Student: The target is a YdbS-like PH domain-containing protein from Chloroflexota, and what we have may be only one domain of it. The binder is a minibinder of 63 residues.
Target sequence: MSLEKYQSELKSVIWKSFAQSDVSLAVLSSEDQNKLVNQLCDNVLLMVNEILDEAAGEIKPAGIKDNLNNEEEIVIWEGRPFLSLVEFYTLTNERIKTSKGMIGKDIESFELIRVQDIDITQSLGERIMGVGDIRISGSDLSNPTIVLRNIHEPNEVYEIIRKAWLAARKKYGLIFREDM
Starting binder: QNSFSKFIIKQLKKAANYVLKKIFKDAAEESGDDNEEEKEFYLKEKKKAEKKVKKTFKKAKKQ

A model of the two together, with the target as the first chain:
């Protein structure tokens, strides 16, 4: 389910609750009623995601860490989409990995040295929640794009990925080839 | 005592539980695995999350 659908459904639930109660919002203008309901929805979603952060900590160690190279590959950043316990993202010094479910099925991997571009996009619903989508693109037909969706603090995560990307390029001598 | 405040807290608790149920239902369906072990895990985590919601709003009522 998309973030926008959670936001829409939750607003409907809250409005229904007020409509079914004896509590009146009539002292507020229509505009102020909408602001109140929107703020309540936003706060509920933020609190729910905070609770999910705790649950996510119990899931991720069993799946993602088992797929690292033991000697040279290190984890730089881990994340998941806002309001989701299905998808998990890992950035290492070598690659960006995605997994699905508690046992790490459907693992996809994109090597940093094959990255050509990193972009951030953000819908209105994402901006409200302080999240965004990070699109990581290469020229290779077999791995053209990975999207990290609904990422918390997307500008900060973008900078983390970009630094790892530049470091990987320097390590593997891509700058040296460009000088030729 | 504030009856409006207690009403709002009760509705926020209901709303939080509603969203949690949807998230855990979606997680069980979207994992793409009809694995009973994963379904049991998500059910257990849902119950833990519901308990945390209950604790959070119980604390809010005392304030």
């Amino acid at each position: 389910m998309s973030l926008e659908k959670y936001q829409s459904e939750l607003k409907s639930v809250i409005w229904k609750s007020f409509a079914q109660s004896d509590v009146s919002l009539a002292v507020l203008s229509s505009e102020d009623q909408n602001k109140l309901v929107n703020q309540l929805c936003d706060n509920v979603l933020l609190m729910v995601n905070e609770i999910l952060d705790e649950a996510a900590g119990e899931i991720k160690p069993a799946g993602i860490k088992d797929n690292l190279n033991n000697e040279e590959e290190i984890v730089i950043w881990e994340g998941r989409p806002f309001l989701s316990l299905v998808e998990f993202y890992t950035l290492t010094n070598e690659r960006i990995k995605t997994s699905k479910g508690m046992i790490g099925k459907d693992i996809e991997s994109f090597e940093l040295i094959r990255v050509q571009d990193i972009d951030i996009t953000q819908s209105l619903g994402e901006r409200i929640m302080g999240v965004g989508d990070i699109r990581i693109s290469g020229s290779d037909l077999s791995n053209p794009t990975i999207v990290l969706r609904n990422i918390h603090e997307p500008n900060e995560v973008y900078e983390i990925i970009r630094k790892a990307w530049l470091a990987a390029r320097k390590k593997y001598g891509l700058i040296f080839r460009e000088d030729m | 005592q504030n009856s409006f405040s207690k009403f709002i807290i009760k509705q926020l608790k209901k709303a939080a539980n509603y969203v949690l149920k949807k998230i855990f239902k979606d997680a069980a369906e979207e994992s793409g695995d009809d694995n009973e072990e994963e379904k049991e895990f998500y059910l257990k985590e849902k119950k833990k999350a519901e308990k945390k919601v209950k604790k959070t709003f119980k604390k809010a009522k005392k304030q």
What does the binding site look like?

Tutor: Mostly oily. Two target helices supply Tyr6, Leu10, Val13, Ile14 and Phe18, then Leu40, Val44, Leu45, Met47, Val48, Ile51 and Leu52. Acidic residues, Glu9, Glu54 and Glu58, lie among them, and loops add Leu83, Leu85, Val86, Met102 and Ile103, with Lys105 nearby. The binder lays two helices, joined by a short loop, across this surface. Every structure and every verdict on binding here comes from a structure prediction model's scoring of the interface, not from measurement, so whether any of these designs really binds is unknown. The starting design is our first baseline.

Student: Can you tell me whether Gln11Met, Glu37Pro and Lys48Glu together improve or worsen binding to the target?

Tutor: Neither; predicted binding looks neutral, and the baseline stays. On binder helix 1, Gln11 hydrogen-bonds to the target's Ser17. Met11 gives that up and rests against Ile14, Ser17 and Phe18. On helix 2, Lys48 has a salt bridge with Glu58 that Glu48 loses, and residue 37 only grazes Met102 either way. Perhaps the new nonpolar contact offsets the lost polar ones, but the combined result can't confirm that.

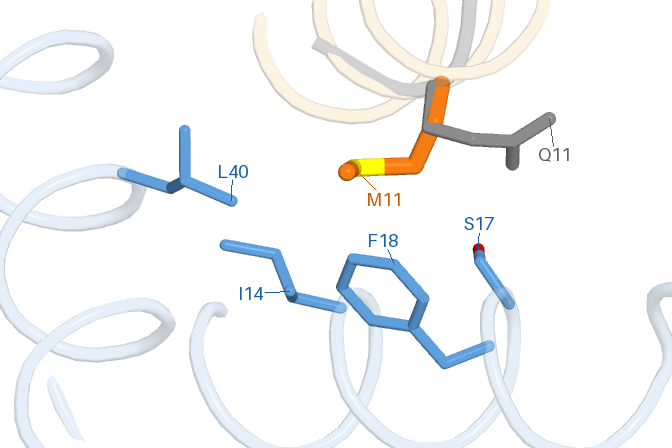
Close-up of Gln11Met, with the old side chain in gray, the new one in orange and target residues Ile14, Ser17, Phe18 and Leu40 in blue. Only one of the repeated predictions is pictured each time, with dashes for its possible hydrogen bonds; the text goes by what most predictions agree on, which may be fewer bonds.

Student: Does combining Ala16Asn, Val19His and Lys48Glu reduce the binder's affinity for the target?

Tutor: Yes, the predicted reduction is large, so the baseline is unchanged. In helix 1, Val19 rests against the target's Leu10, Leu45 and Val48, while Ala16 lies close to Val44, Met47 and Val48 with little real contact. With the substitutions in place, the model no longer settles on where the binder sits, so there are no new contacts to read. A likely reason is that His19 and Asn16 bring polar groups to an oily surface. Lys48Glu also appears in the neutral variant before this one, which makes it a weaker suspect.

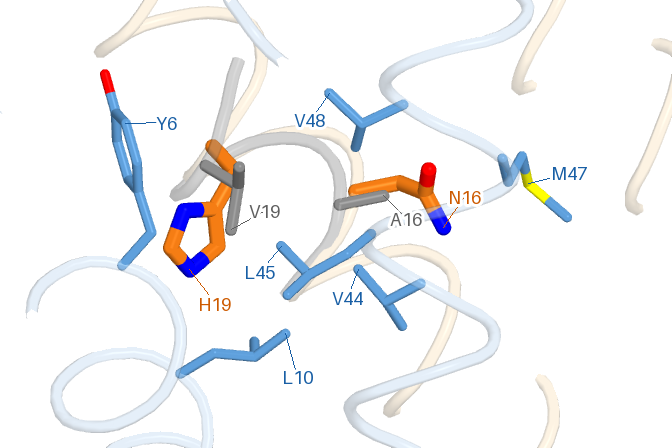
Close-up of Val19His and Ala16Asn beside target residues Tyr6, Leu10, Val44, Leu45, Met47 and Val48.

Student: Where does the Ile23Val, Ser31Val variant land relative to the baseline?

Tutor: Above it, by prediction, and it becomes the new baseline. Val23, midway along helix 1, touches the same target residues as Ile23 did: Tyr6, Leu52 and Leu83. Near the end of that helix, Ser31 merely brushes Val86 and Gly101, whereas Val31 rests on Val86 and its backbone hydrogen-bonds to Lys105. The binder's Asp34 and Glu38 also gain salt bridges with Lys105. The added nonpolar contact at position 31 may help, though the two substitutions are not tested apart.

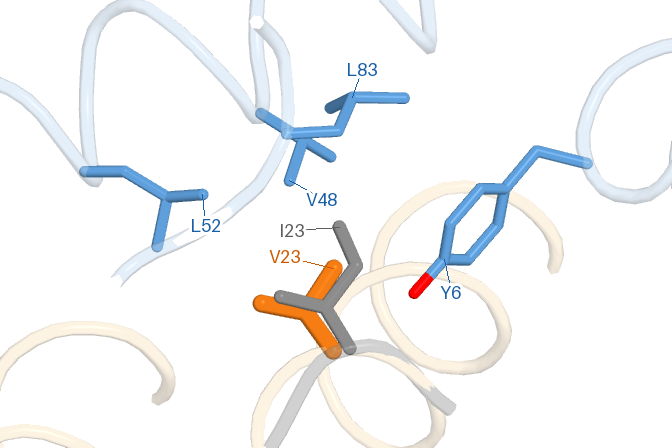
Close-up of Ile23Val beside target residues Tyr6, Val48, Leu52 and Leu83.

Student: After Val23Ile and Phe41Asn, does the binder bind the target more or less avidly?

Tutor: Apparently neither; predicted binding looks unchanged, and the baseline stays. Ile23 touches the same three residues as Val23, which fits the idea that either nonpolar side chain suits this spot. On helix 2, Phe41 lies against the target's Glu58, Ile59 and Met102, and Asn41 keeps only Met102. Asp34 loses its salt bridge with Lys105, while Glu37 gains contact with Ile103. The contacts don't show why the losses cost so little.

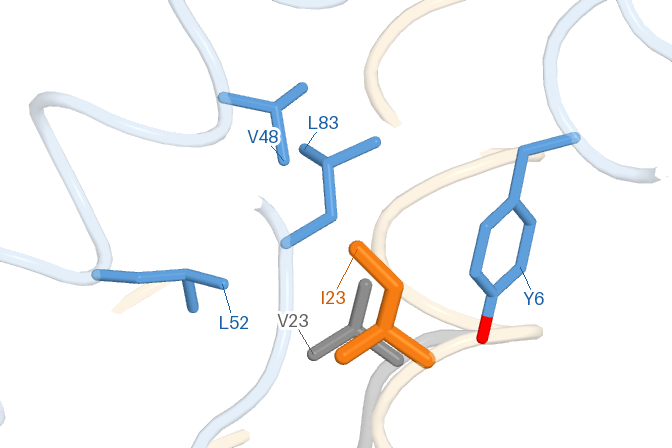
Close-up of Val23Ile beside target residues Tyr6, Val48, Leu52 and Leu83.

Student: Do Phe4Val and Phe57Ile improve or worsen binding?

Tutor: They are predicted to worsen it, so neither is kept. Phe4, near the start of helix 1, rests against the target's Val23 and Leu25; Val4 has no steady contact. Phe57, toward the end of helix 2, lies on Met47, which Ile57 only grazes. The salt bridges from Asp34 and Glu38 to Lys105 also go. The smaller side chains probably reach the target less well, but this variant can't say which position matters more.

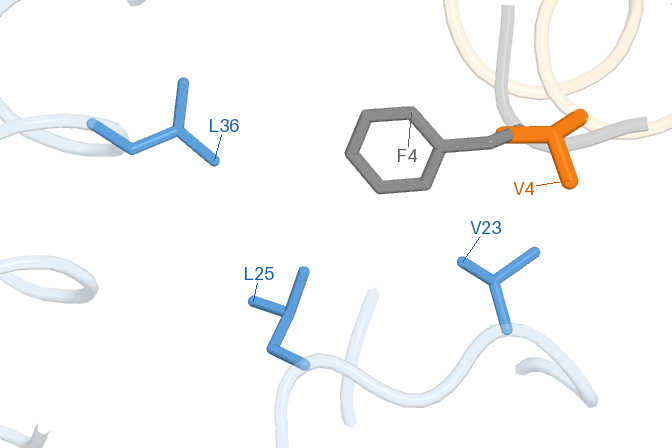
Close-up of Phe4Val beside target residues Val23, Leu25 and Leu36.

Student: Does the trio Val23Ser, Asp26Trp and Glu38Leu reduce affinity for the target?

Tutor: Yes, and by a large margin in the prediction; the baseline holds. Ser23 trades nonpolar contact with Tyr6, Leu52 and Leu83 for hydrogen bonds to Tyr6 and the backbone of Leu83. Asp26, on helix 1, hydrogen-bonds to Tyr6 and to the backbone of Met1, but Trp26 lies against Ser84 and Val86 instead. Glu38, on helix 2, has a salt bridge with Lys105 and hydrogen bonds to the backbone of Met102 and Ile103; Leu38 keeps only contact with Met102. One plausible cost is that neither Trp nor Leu can replace an acidic group, but the three changes are not separated.

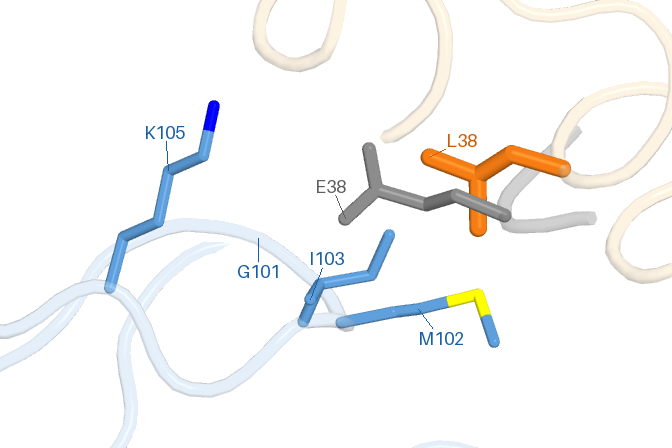
Close-up of Glu38Leu beside target residues Gly101, Met102, Ile103 and Lys105.

Student: Where does the variant with Val19Leu, Asp34Leu and Glu45Leu land?

Tutor: Above the baseline, by prediction, so all three substitutions carry forward. Leu19 keeps Val19's contacts with Leu10, Leu45 and Val48 and adds Tyr6, Val44 and Leu83. On helix 2, Glu45 touches Ala55 with the like charge of Glu58 close by; Leu45 covers Ala55, Ala56, Ile59 and Leu85. In the loop, Leu34 gives up Asp34's salt bridge with Lys105 and just brushes Met102. Larger nonpolar contact at 19 and 45 is the likely benefit, though their shares can't be divided.

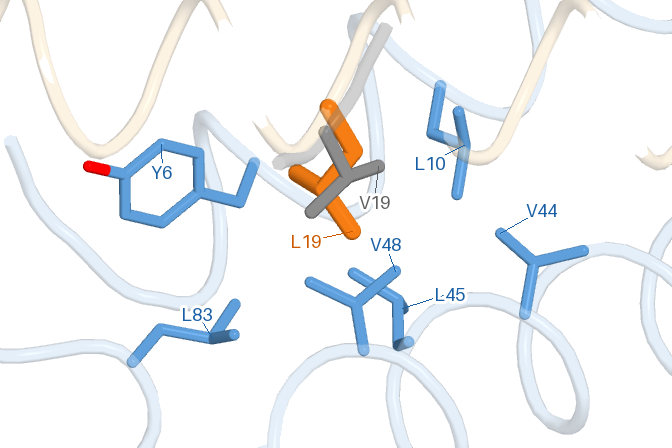
Close-up of Val19Leu beside target residues Tyr6, Leu10, Val44, Leu45, Val48 and Leu83.

Student: With Ala16Ser, Leu19Met and Glu38Met, is binding more or less avid?

Tutor: Neither, it seems; the prediction puts it level with the baseline, which stays. Met19 still touches Tyr6, Leu10, Leu45 and Val48 but lets go of Val44 and Leu83. Ser16 stays as lightly placed near Val44, Met47 and Val48 as Ala16 was. Met38 keeps Glu38's contact with Ile103 and adds Lys105. Met is nonpolar and close to Leu in size, which may be why position 19 accepts it.

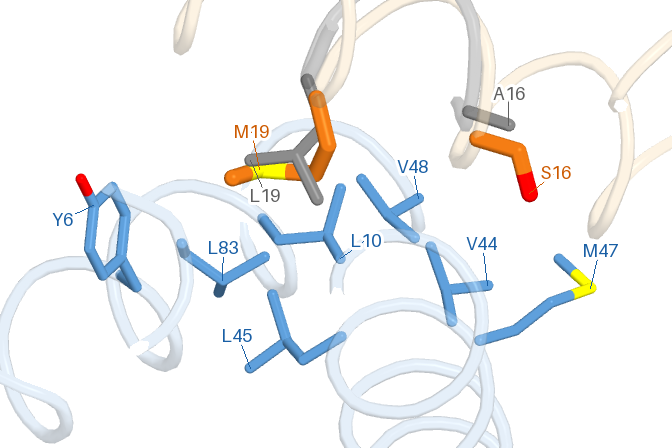
Close-up of Leu19Met and Ala16Ser beside target residues Tyr6, Leu10, Val44, Leu45, Met47, Val48 and Leu83.

Student: Can you tell me whether Lys22Asn, Phe24Val and Leu45Ser improve or worsen binding?

Tutor: Worsen it, according to the prediction, and the baseline stays. Lys22, on helix 1, touches the target's Met1 and Tyr6, while Asn22 only skims Tyr6. Phe24 rests on Leu52 and Leu85, and Val24 barely reaches either. Leu45's broad contact shrinks to faint touches on Ala55, Ala56 and Ile59, and Leu85 is lost. All three new side chains are smaller, which probably thins the interface, but no single one can be blamed.

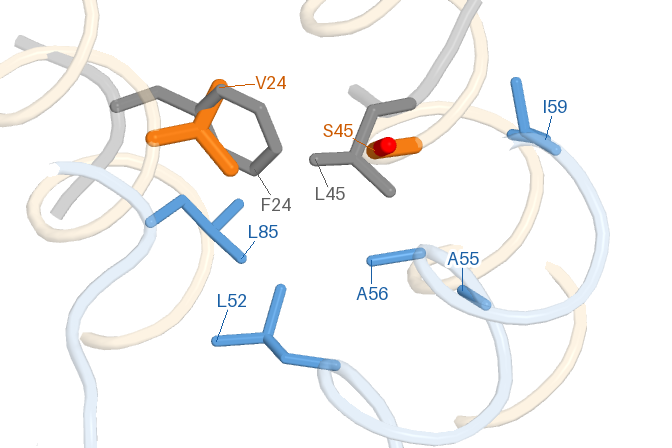
Close-up of Leu45Ser and Phe24Val beside target residues Leu52, Ala55, Ala56, Ile59 and Leu85.

Student: Does pairing Tyr18Ile with Leu45Gly reduce the affinity?

Tutor: Yes, it is predicted to reduce it, so the baseline remains. Ile18, on helix 1, keeps Tyr18's contact with Val13. Gly45 has no side chain to cover Ala56, Ile59 and Leu85, and is left just skimming Ala55 and Glu58. Phe41 also loses Met102. The loss at 45 looks the likelier cause, since contact at 18 survives, but the pair is not split.

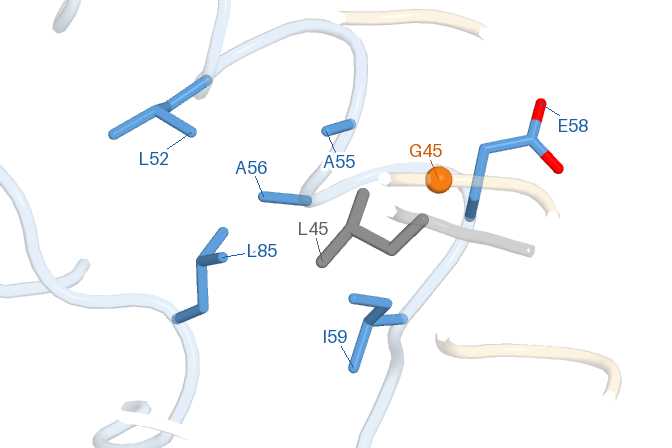
Close-up of Leu45Gly beside target residues Leu52, Ala55, Ala56, Glu58, Ile59 and Leu85.

Student: And the Lys22Pro, Ala27Leu, Glu37Tyr variant: above or below the baseline?

Tutor: Far below it, by prediction; nothing is carried forward. Pro22 still touches Met1 and Tyr6, and Leu27 extends Ala27's contact with Leu85 to Val86 and Met102. Tyr37, at the start of helix 2, loses Glu37's contact with Ile103. Elsewhere on helix 1, Leu19 loses Val44, Leu20 loses Leu52 and Val23 loses Leu83. Proline tends to disrupt a helix, which could explain these scattered losses, though the other two changes may contribute.

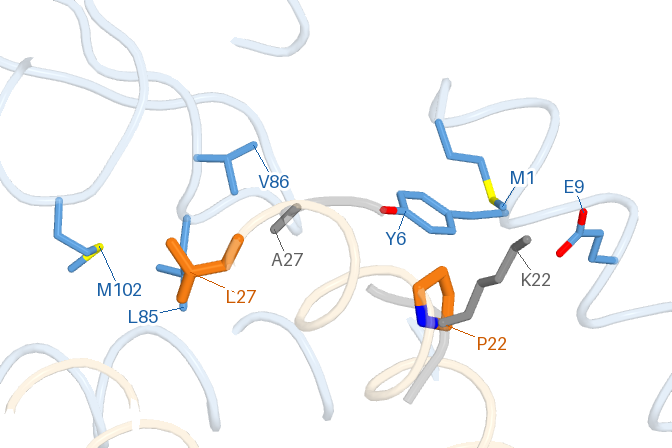
Close-up of Ala27Leu and Lys22Pro beside target residues Met1, Tyr6, Glu9, Leu85, Val86 and Met102.

Student: After Phe4Ile, Ala27Leu and Ala49Phe, does the binder hold the target more or less avidly?

Tutor: Much less avidly, the model predicts, and the baseline stands. Ile4 loses Phe4's contact with the target's Val23. Leu27 again reaches Leu85, Val86 and Met102. On helix 2, Ala49 only skims Ile51, Leu52 and Ala55, while Phe49 rests firmly on all three and on Leu85. Yet Leu20 and Phe24 both lose Leu52. The added bulk may displace neighbors, so more contact at one position need not mean a better interface.

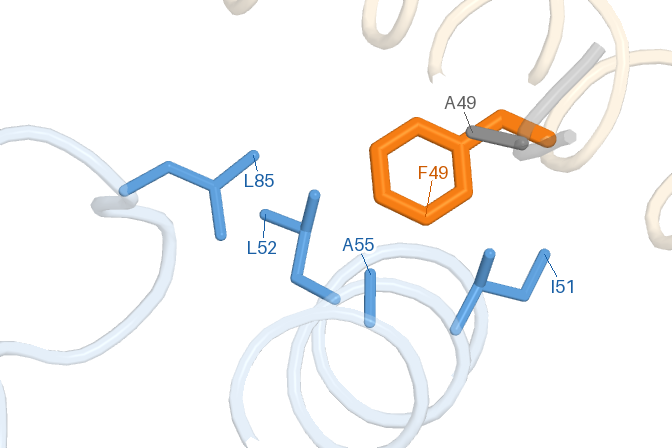
Close-up of Ala49Phe beside target residues Ile51, Leu52, Ala55 and Leu85.

Student: Do Gln11Asn, Tyr18Val and Phe24Lys improve or worsen matters?

Tutor: They worsen predicted binding by a wide margin; the baseline is kept. Asn11 retains the hydrogen bond to Ser17 and adds contact with Phe18, and Val18 still touches Val13. Lys24, however, only skims Leu85, where Phe24 rested on both Leu52 and Leu85. A charged side chain suits those leucines poorly, so position 24 is the likeliest source of trouble, though not a proven one.

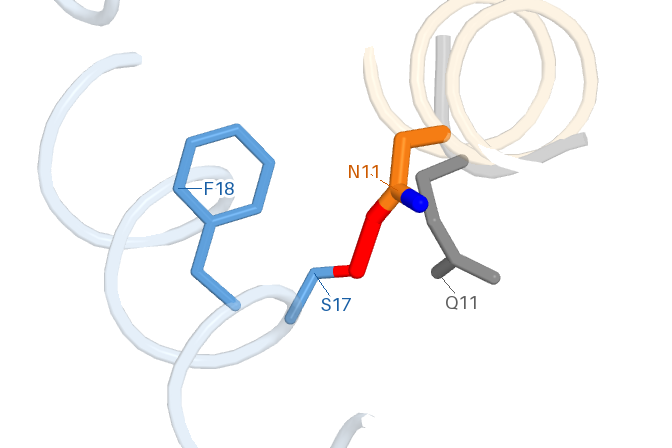
Close-up of Gln11Asn beside target residues Ser17 and Phe18.

Student: Does Glu38Met with Ala49Asn reduce the affinity?

Tutor: Yes, a large predicted reduction, and the baseline stays. Met38 swaps Glu38's contact with Ile103 for a faint one with Met102. Asn49 just grazes Ile51, no longer nearing Leu52 or Ala55. Leu45 loses Ala56, and Leu20 loses Leu52. Glu38Met also sits in a variant that came out level, so the polar Asn49 in a largely nonpolar spot is the stronger suspect.

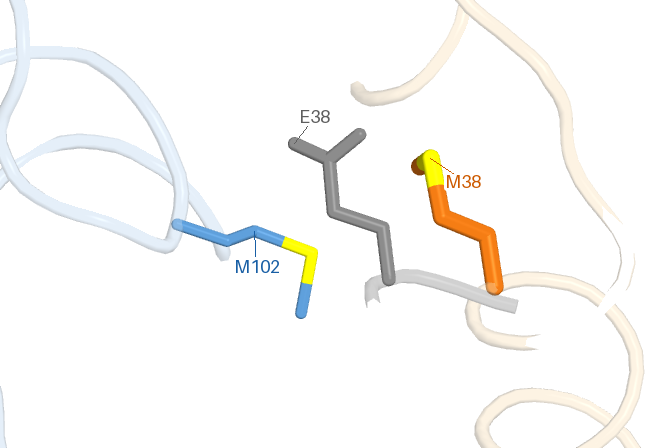
Close-up of Glu38Met beside target residue Met102, with the old binder laid onto the new pose.

Student: Where does Phe24Lys with Asn35Glu land?

Tutor: Well below the baseline in the prediction, so it is set aside. Lys24 has no steady contact, leaving Leu52 and Leu85 without Phe24. In the loop, Asn35 only skims Lys105 and Glu35 only skims Ile103. Glu30 gains a salt bridge with Lys100, and Glu38 a hydrogen bond to the backbone of Met102, but neither rescues the result. Putting a charge where an aromatic ring met leucines is the likely cost, since residue 35 contributes little before or after.

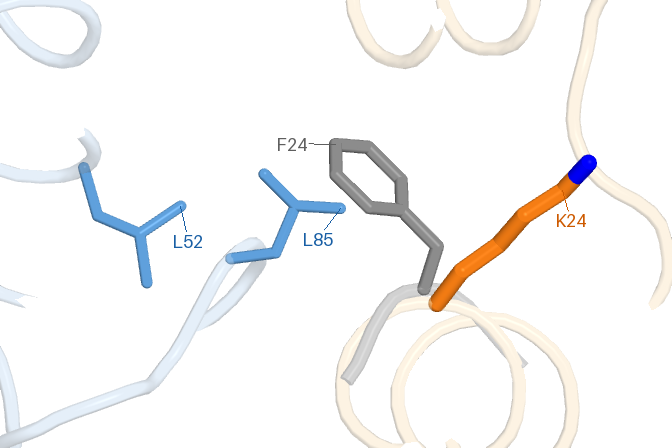
Close-up of Phe24Lys beside target residues Leu52 and Leu85.

Student: After Val31Ala, Glu37Asp and Phe41Leu, is binding more or less avid?

Tutor: Apparently unchanged, by prediction, and the baseline stays as it is. Ala31 only brushes Val86 and Lys105, and Asp37 only brushes Ile103. Leu41 keeps Met102 but loses Ile59, Lys60 and Ile103. Each substitution preserves the general character of the side chain, nonpolar or acidic, which may be why they are tolerated. The contacts alone would suggest some loss.

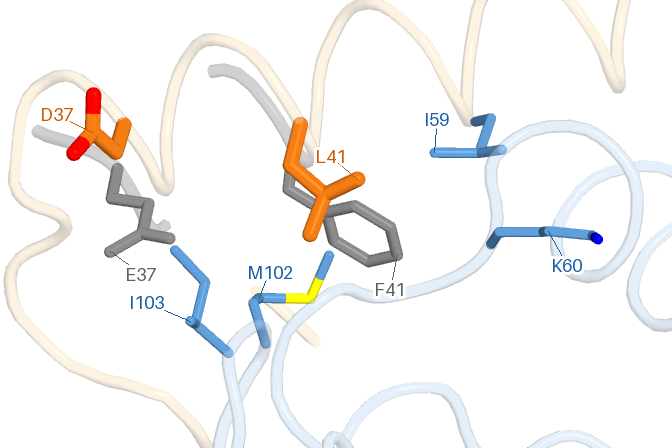
Close-up of Phe41Leu and Glu37Asp beside target residues Ile59, Lys60, Met102 and Ile103.

Student: Can you tell me whether Asp26Trp, Ala49Leu and Phe57Ile improve or worsen binding?

Tutor: The prediction is that they worsen it greatly, so the baseline holds. Trp26 stays against Met1 and adds Val86, but loses Asp26's hydrogen bond to Tyr6. Leu49 lies on Met47 and Val48, and Ile57 no longer holds Met47. Leu20 and Phe24 both lose Leu52, and Val23 loses Leu83. The larger side chains at 26 and 49 may crowd the interface, but the three changes can't be told apart.

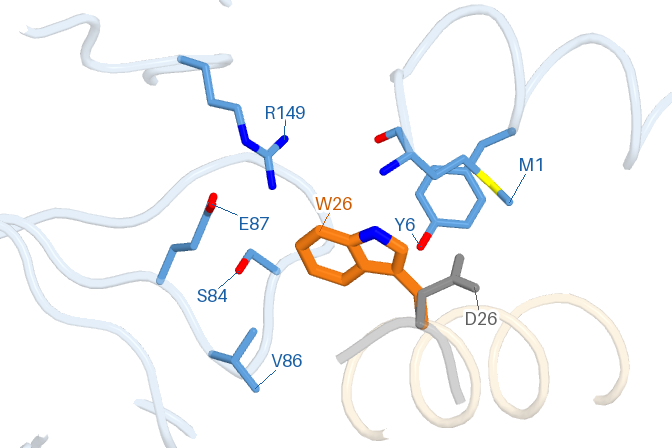
Close-up of Asp26Trp beside target residues Met1, Tyr6, Ser84, Val86, Glu87 and Arg149.

Student: Does Ala16Phe with Val23Pro reduce the binder's affinity?

Tutor: Yes, by a large predicted margin, and the baseline is unchanged. Phe16 now rests fully on Val44, Met47 and Val48, but Pro23 loses Tyr6 and Leu83, keeping Leu85 and adding Leu52. Ala27 and Phe57 lose their contacts with Leu85 and Met47. The backbones of Val31 and Asp33 gain hydrogen bonds to Lys105, without rescuing the design. Proline's poor fit within a helix is one likely reason; Phe16's bulk may be another.

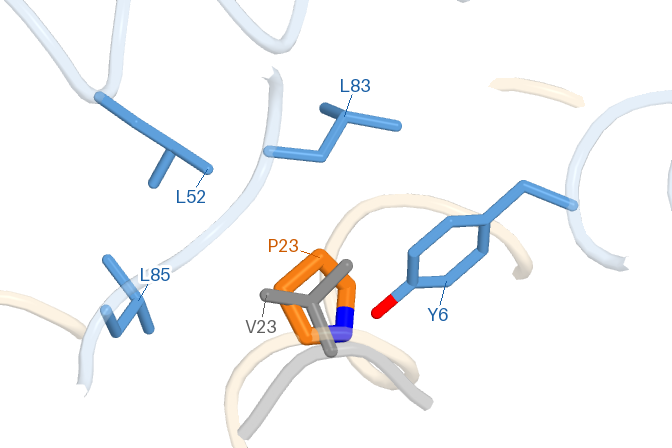
Close-up of Val23Pro beside target residues Tyr6, Leu52, Leu83 and Leu85.

Student: So which design is best overall?

Tutor: The baseline set by Val19Leu, Asp34Leu and Glu45Leu, which also carries Ile23Val and Ser31Val. It is predicted to bind far better than the starting design.
Final binder: QNSFSKFIIKQLKKAANYLLKKVFKDAAEEVGDLNEEEKEFYLKLKKKAEKKVKKTFKKAKKQ

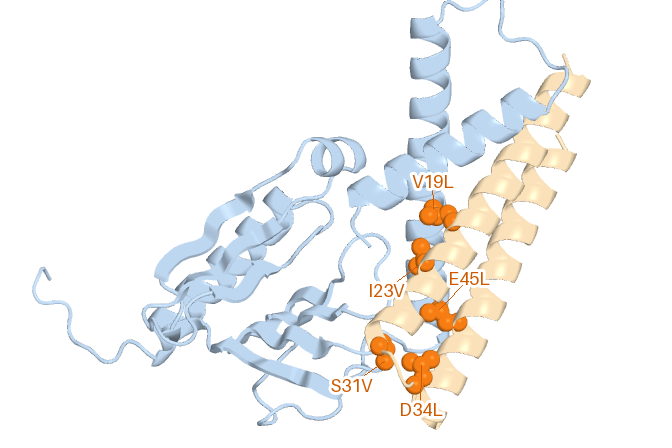
The whole final complex, with the target in pale blue, the binder in pale orange and the side chains that differ from the start as orange spheres.

Student: What does this target want from a binder, then?

Tutor: The predictions favor a nonpolar stripe along helix 1. Position 19 does well with Leu or Met against Tyr6, Leu10, Leu45 and Val48, and His there belongs to a variant that fails badly. Position 23 accepts Val or Ile; Ser and Pro both appear in large losses. Position 24 favors Phe on Leu52 and Leu85, as every variant with Val or Lys there falls. On helix 2, Leu45 suits Ala55, Ala56, Ile59 and Leu85, while Ser and Gly go with losses. Phe at 4 and 57 also looks worth keeping, though its replacements were always tested in company.

Some places seem to want restraint. Position 49 favors small, nonpolar Ala: Asn, Leu and Phe all sit in strongly weakened variants. Position 16 takes Ala or Ser, but Asn and Phe come with large losses. Leu27 and Trp26 each appear in two such variants, which favors keeping Ala27 and Asp26, the latter with its hydrogen bond to Tyr6.

Positions 31, 37, 38 and 41 look more forgiving, since each has at least one substitution in a variant that holds level. What to avoid, then, is polar or charged groups facing the oily center, proline within helix 1, and bulk added simply to gain contact. Because most edits came in groups, treat these as leanings of the predictions, not settled rules.